Designing a minibinder for CheW

CheW is a bacterial chemotaxis protein that couples receptors to the kinase CheA. The target here came from Bacillota.

Target sequence: MEASIFTKQFVIFKLDNEEYGIDILRVKEIKEMMSITRIPKAAHYVRGVINLRGEVIPVIDLRKRFNLDEGNEDDNTRIIIVSVDDIVVGLIADYSSEVVEISSNAIEEAPDGAGTVDRNYISGIGKVGERLIILLDVVKLITNPAA

Starting minibinder, 83 residues: SANEAAFIFLFDSGLDIDDDDTLVAMYAAAKGIDLDEARKILDNLKKNDPEKFKAYKDKLKELEKEGLSGEEAYEAFKEFINQ

Predicted starting complex, target first:
Amino acid sequence: MEASIFTKQFVIFKLDNEEYGIDILRVKEIKEMMSITRIPKAAHYVRGVINLRGEVIPVIDLRKRFNLDEGNEDDNTRIIIVSVDDIVVGLIADYSSEVVEISSNAIEEAPDGAGTVDRNYISGIGKVGERLIILLDVVKLITNPAA
Amino acid sequence: SANEAAFIFLFDSGLDIDDDDTLVAMYAAAKGIDLDEARKILDNLKKNDPEKFKAYKDKLKELEKEGLSGEEAYEAFKEFINQ
């Protein structure tokens, strides 16, 4: 008949006043902020590395990845541990405490020039009631390091 | 492995090799050990064999200048530090 309708679960996080979603299947865990060993680098958005159960995990500053102003880190700041294949990285977010289901028919293609996030890293815009959630393409986000 | 992937990610993103913390992270990932253990090893090396410590940094600089992929650099650095 028509394309199948299915639901997906997303971990929701915030940067400033905007809500973002990551496919829950890509999320390993969510950590409170912890000591990060800084690595000065050409890619300005790599904050450094953390030690997680004997593994070295790179940490990405999402504000810098998305060219947002530097925010204040507080007790709500989280490191979202995501994985694609063997790649495991942490993403720093202002806040994360929610998982939502979003129906496939409530996901729309991101319009050109919407928001501050490069469209290449957006898989869609999800609608949950009056909330608009920017759905991230984690695969592109973590497999496309800066030149 | 997660450590191999971490090395590759960091190498491909660009590095400041002059920074000791950068060497600690790359060494930890290449050896498959945690950051605290790598720091202890490298602090000891810097004290007791500073030329070898410098050689590790110089090797990473060399690999970056050669334009290797992160995967090629991982294997080369891993071989270098394990000889």

The site was a largely hydrophobic patch of CheW strands and loops, including I39, V49, V56 and P58, with polar residues such as N51, E55 and D86 nearby. The binder's first helix lay against it through A5, A6, F9 and L10, joined by D21, T22 and A25 from the second helix and L35 from the third. All structures and binding outcomes here were computed, and none was measured. Each step mutated the best design so far, the working design, and was compared with it.

Step 1. The T22->V + D34->Q form was predicted to perform worse than the working design. Binder T22 had rested against target I39, which valine only grazed. In the loop before helix 3, glutamine kept aspartate's contact with target N51 but lost G54. A backbone hydrogen bond to target A43 also disappeared. Either mutation could have been responsible, and neither was kept.

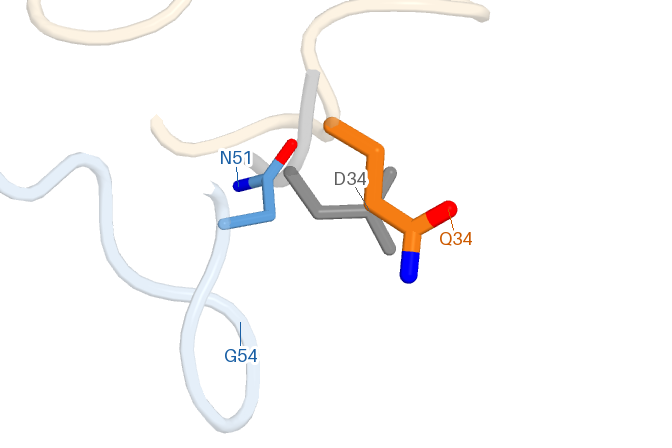
D34->Q beside target N51 and G54, with the old side chain gray, the new one orange and target residues blue. Throughout, dashed lines are the polar contacts of just the one model drawn; the description keeps to bonds found in a majority of the models.

Step 2. N3->K + S13->W seemed to diminish predicted affinity sharply and was dropped. Both original helix 1 residues had hydrogen-bonded to the target's backbone, N3 at V56 and S13 at A43. The variant could not be placed reliably, perhaps because one or both larger side chains did not fit.

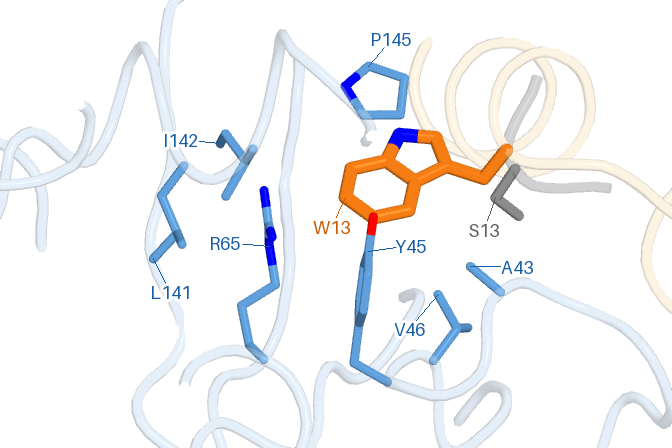
S13->W with nearby target residues, including A43, Y45, V46 and P145.

Step 3. Modelled binding after T22->D + L35->K was far weaker, with no dependable bound structure, and the pair was discarded. Binder T22 had touched target I39, while L35 had nestled among target V49, I50, N51 and V56. Burying charge against such greasy surfaces is usually costly, which may explain the loss.

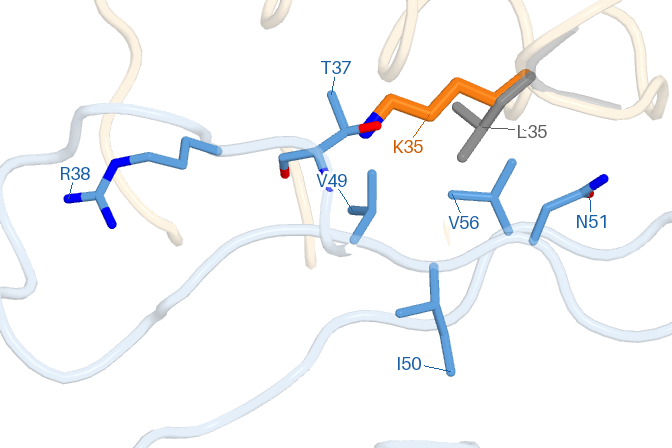
L35->K, laid onto the earlier design's pose, near target V49, I50, N51 and V56.

Step 4. The A6->G + D12->L form performed worse in the predictions and was set aside. In helix 1, A6 had sat against target V56 and P58; glycine, lacking its methyl group, scarcely reached them. Leucine at 12 made closer contact with target P145 than aspartate had. Lost packing or a floppier helix may have outweighed that gain.

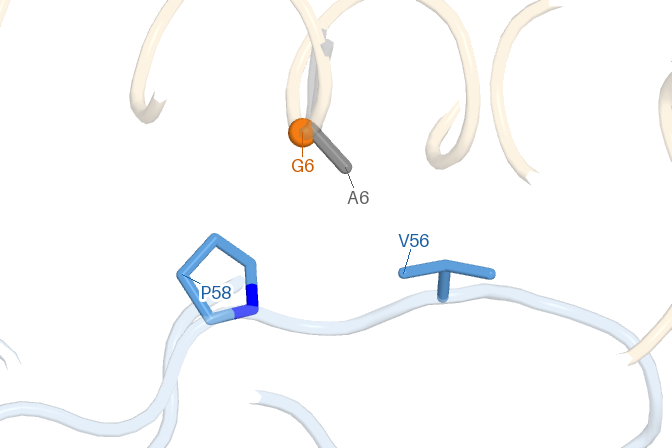
A6->G opposite target V56 and P58.

Step 5. L15->F + E64->Q seemed to enhance computed affinity, and both entered the working design. In the loop after helix 1, L15 had brushed target I39 and P40; phenylalanine also reached K41 and A42, though just as lightly. Position 64, in helix 4, had no consistent target contact either way. These small differences did not clearly explain the gain.

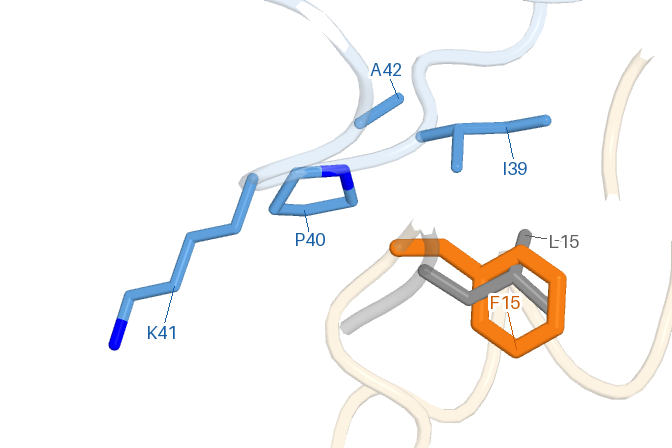
L15->F alongside target I39, P40, K41 and A42.

Step 6. Binding after L10->F was predicted to be much weaker, so leucine stayed. It had reached from helix 1 to target I39, V49 and P58, whereas the variant found no convincing placement. Both side chains are hydrophobic, suggesting that the rigid ring was too large or awkwardly shaped.

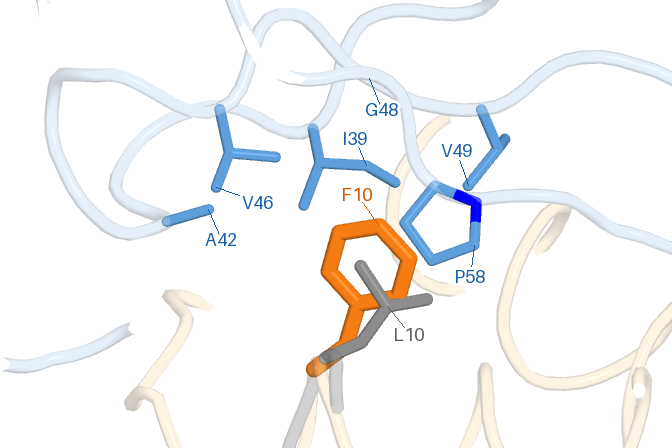
L10->F among target residues including I39, V49 and P58.

Step 7. Against CheW, the A2->L + L35->G form was expected to perform far worse and was rejected. Binder A2, at the start of helix 1, had leaned on target E55. The new binding arrangement was uncertain, but glycine removed the side chain lying against target V49, I50 and V56, a plausible cause that the pairing could not isolate.

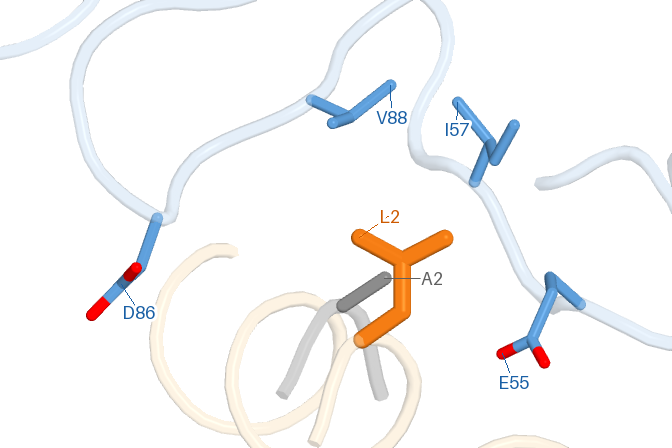
A2->L near target E55, I57, D86 and V88.

Step 8. A28->V appeared to cut modelled affinity greatly and was not kept. Alanine in helix 2 had only skimmed target V56. Valine pressed against it, and binder D34 gained a hydrogen bond to target N51, but binder L35 lost its packing with target V49, I50 and V56. The extra bulk probably displaced a more valuable contact than it created.

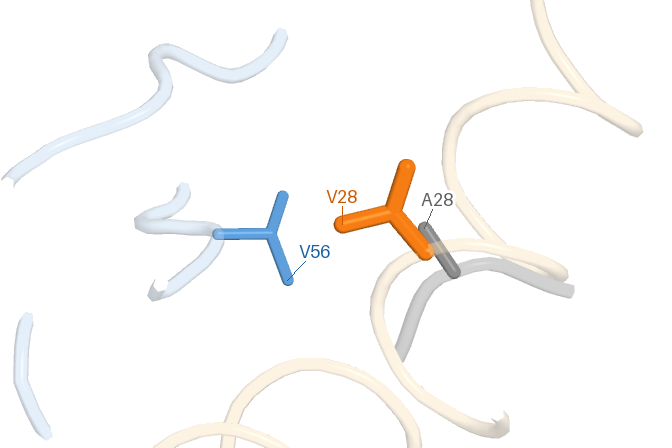
A28->V next to target V56.

Step 9. Predicted binding after A2->V was stronger, and valine was carried forward. It retained alanine's contact with target E55 and added V88, while binder F9 picked up target P145. A small branched side chain apparently extended the hydrophobic contact at this end of helix 1.

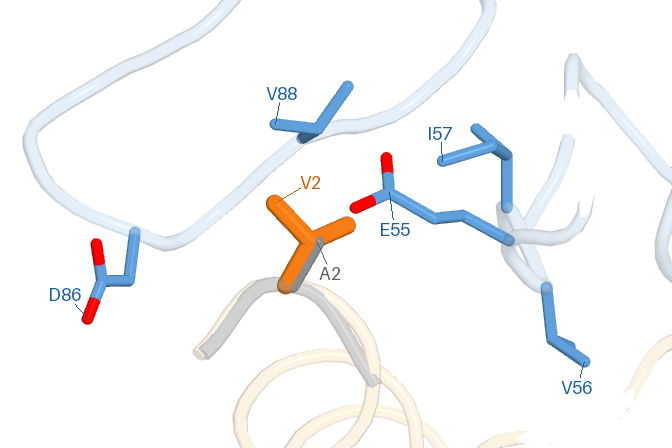
A2->V with target E55, V88 and their neighbours.

Step 10. The N3->L form was computed to perform far worse than the working design, so asparagine remained. Leucine lay against target E55 and V56, but the hydrogen bond to the V56 backbone was gone. A hydrocarbon side chain cannot partner a polar backbone group, and packing seemed a poor substitute.

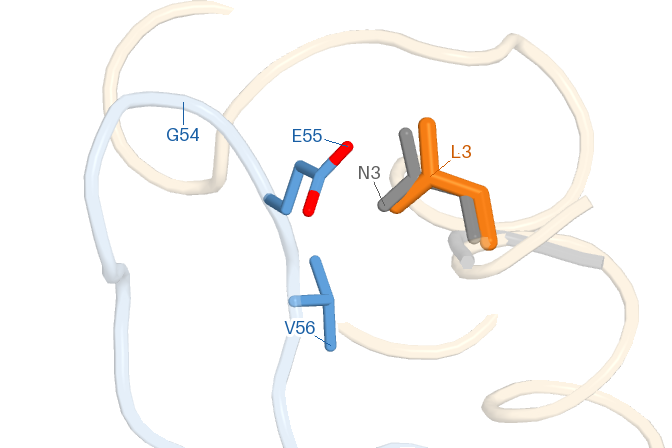
N3->L beside target G54, E55 and V56.

Step 11. V2->A + A6->L seemed to diminish predicted affinity severely and was discarded. It trimmed the valine touching target E55 and V88 and enlarged the alanine facing target V56 and P58, leaving no trustworthy pose. Earlier designs had docked with alanine at 2, so crowding at 6 was the likelier cause.

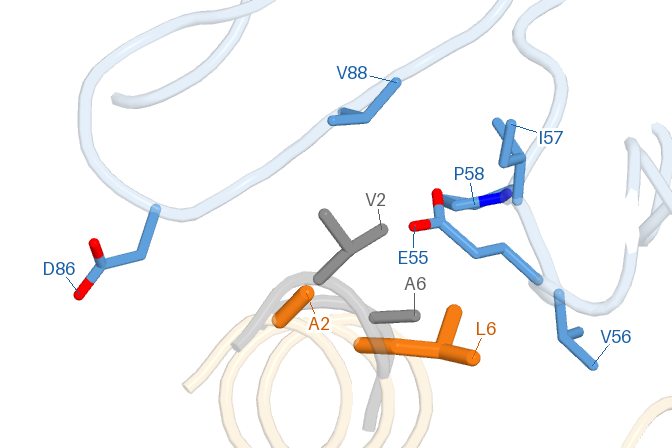
V2->A + A6->L near target residues including E55, V56, P58 and V88.

Step 12. Computed binding after V2->T + E75->K was about the same, and the working design stood. Threonine, branched like valine, preserved the contacts with target E55 and V88, hinting that shape mattered there. Position 75, in helix 5, made no lasting target contact with either charge.

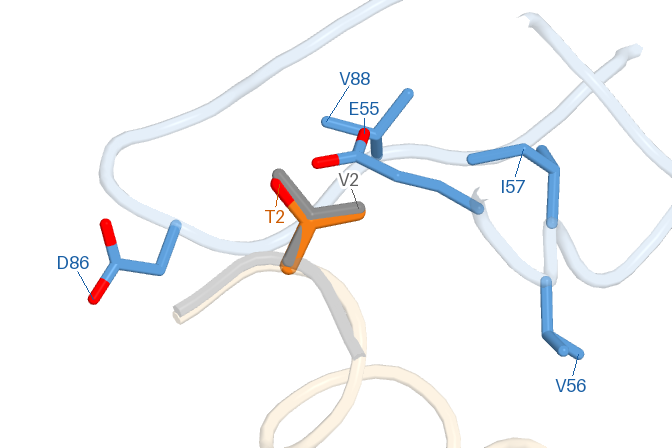
V2->T with target E55, V88 and surrounding residues.

Step 13. The F9->V form was predicted to perform worse and was dropped. From helix 1, phenylalanine had spanned target P58, I60, V89 and P145; valine reached only P58. This broad hydrophobic surface appeared to need a large side chain to cover it.

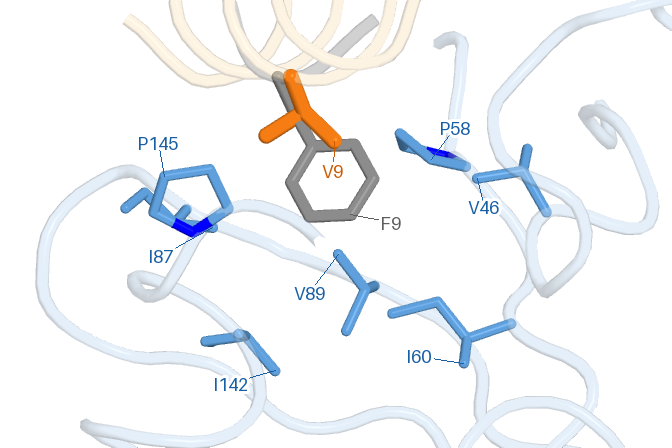
F9->V facing target residues including P58, I60, V89 and P145.

Step 14. A6->L alone seemed to reduce modelled affinity drastically, so alanine stayed. Its fit against target V56 and P58 gave way to an unreliable pose, showing that this mutation was sufficient for a loss like that in step 11. There was probably little room for more than a methyl group.

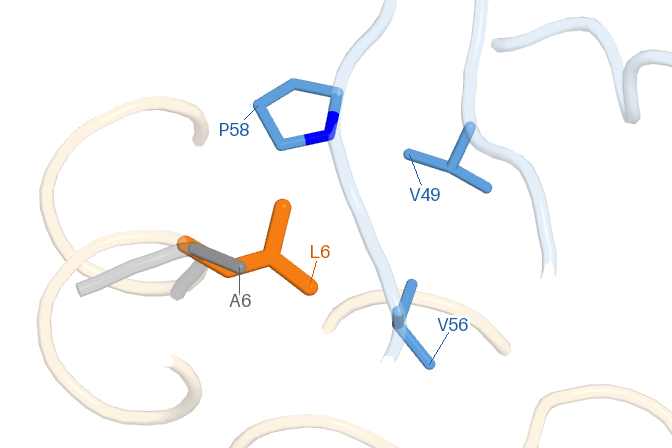
A6->L opposite target V49, V56 and P58.

Step 15. Binding after S13->A + D21->N was predicted to be stronger, and both were adopted. Binder S13 by then only grazed target A43, V46 and P145; alanine settled against P145. In helix 2, asparagine kept aspartate's contact with target T37 and added a hydrogen bond to the R38 backbone, plausibly because its amide can donate one. Binder G14 also gained a backbone hydrogen bond with target A43, and F15 drew closer to target A42. The credit could not be divided between the mutations.

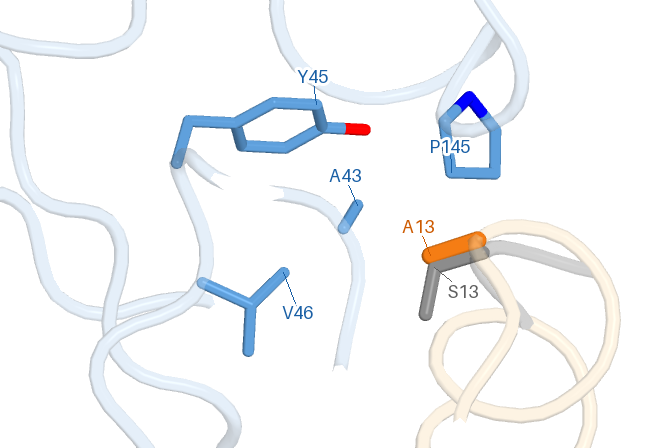
S13->A near target A43, Y45, V46 and P145.

Step 16. The E71->K form performed on a par with the working design in the predictions and was not retained. Neither residue at this helix 5 position steadily touched CheW, which probably explains why reversing the charge mattered little.

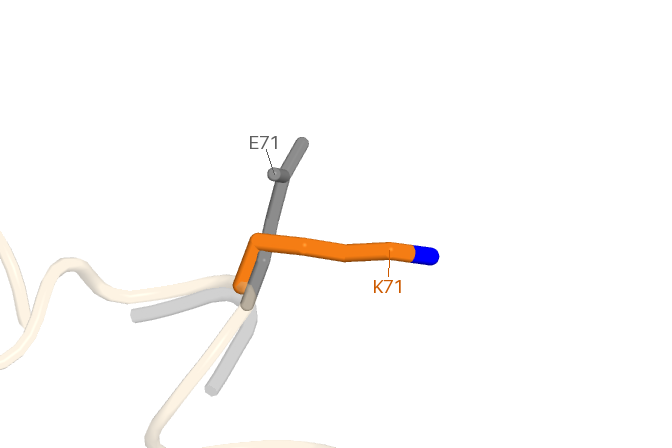
E71->K, with no target residue close enough to draw.

Step 17. T22->K + L35->F seemed to lower computed affinity steeply and was rejected. Lysine brought length and charge where threonine had met target I39, and phenylalanine added bulk where leucine had fitted against target V49, I50, N51 and V56. Either could have disrupted the interface; no reliable structure emerged to tell.

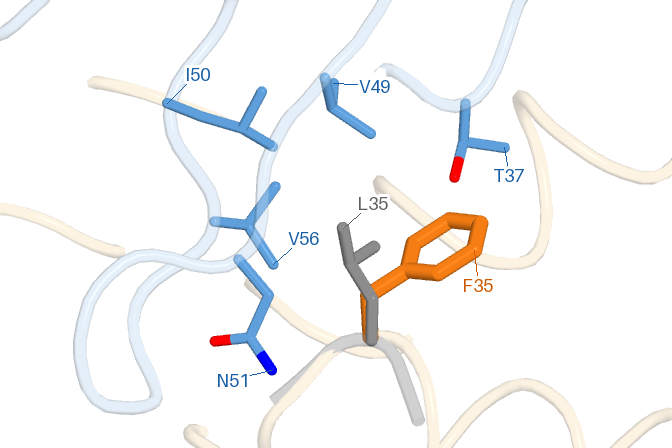
L35->F among target T37, V49, I50, N51 and V56.

Step 18. Modelled binding after S1->Y + D36->Q was weaker, and neither was kept. The binder's first residue hydrogen-bonded to target D86 through its backbone both before and after, while position 36, in helix 3, had no persistent target contact in either form. The contacts left this loss unexplained.

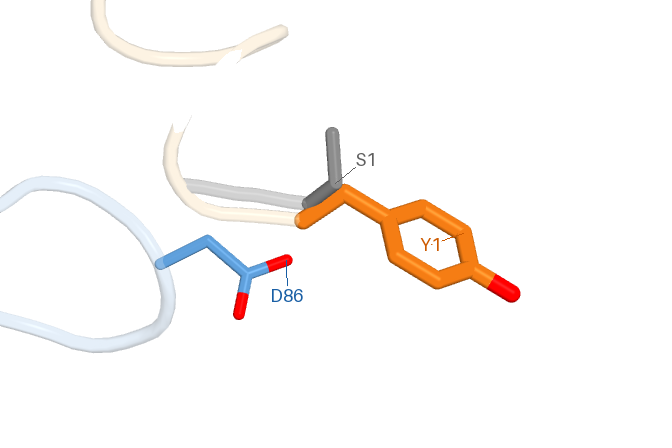
S1->Y beside target D86.

Step 19. The F15->K + R39->Q form was expected to perform far worse and was discarded. Binder F15 had rested on target A42, whereas lysine merely brushed K41, a like charge. Glutamine lost binder R39's faint contact with target T37. The interface also shifted: the backbone hydrogen bond to target A43 moved from binder G14 to A13, and binder N3 and T22 lost target E55 and I39, respectively. A new salt bridge from binder D18 to target K41 apparently could not compensate.

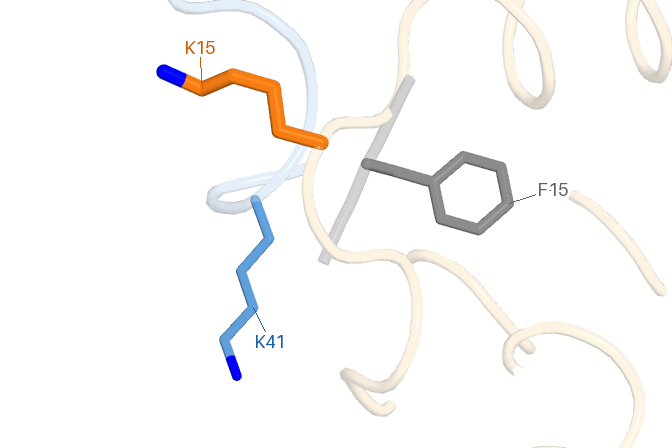
F15->K near target K41, with the old binder laid onto the new pose.

The best design was the one from step 15, carrying A2->V + S13->A + L15->F + D21->N + E64->Q. It was predicted to bind far better than the start, with a confidently modelled interface.

Final sequence: SVNEAAFIFLFDAGFDIDDDNTLVAMYAAAKGIDLDEARKILDNLKKNDPEKFKAYKDKLKELQKEGLSGEEAYEAFKEFINQ

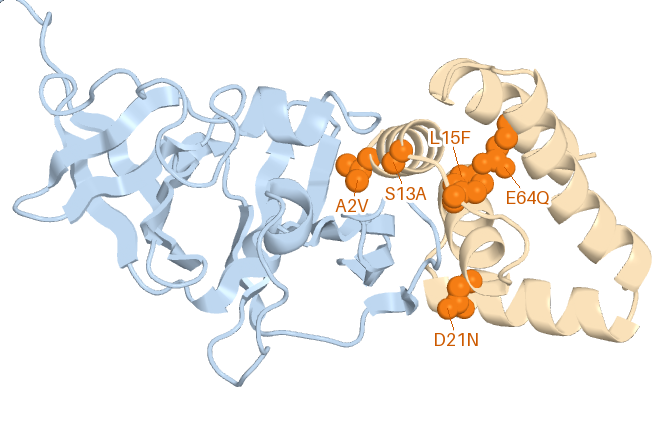
The final complex, with CheW pale blue, the binder pale orange and side chains that differ from the start as orange spheres.

The predictions favored a closely fitted hydrophobic core: a small alanine at binder position 6 against target V56 and P58, a large phenylalanine at 9 reaching target I60, V89, I142 and P145, and leucines at 10 and 35 around target V49. A small branched residue at 2 extended the contact to target V88.

Around that core, they favored hydrogen bonds to CheW's backbone, most clearly from binder N3 to target V56, with N21 to target R38 and G14 to target A43 alongside. Binder A13, F15 and N21 all belonged to improved designs, though each arrived as half of a pair.

The predictions argued against added bulk at binder positions 6, 10 and 28, a smaller residue at 9, and trading the hydrogen bond at 3 for packing. Every variant altering T22 or L35 also fared worse, although neither was changed alone, while charge reversals on helix 5 brought no evident benefit. A new contact was no guarantee of stronger predicted binding, especially when it came at the expense of the existing core.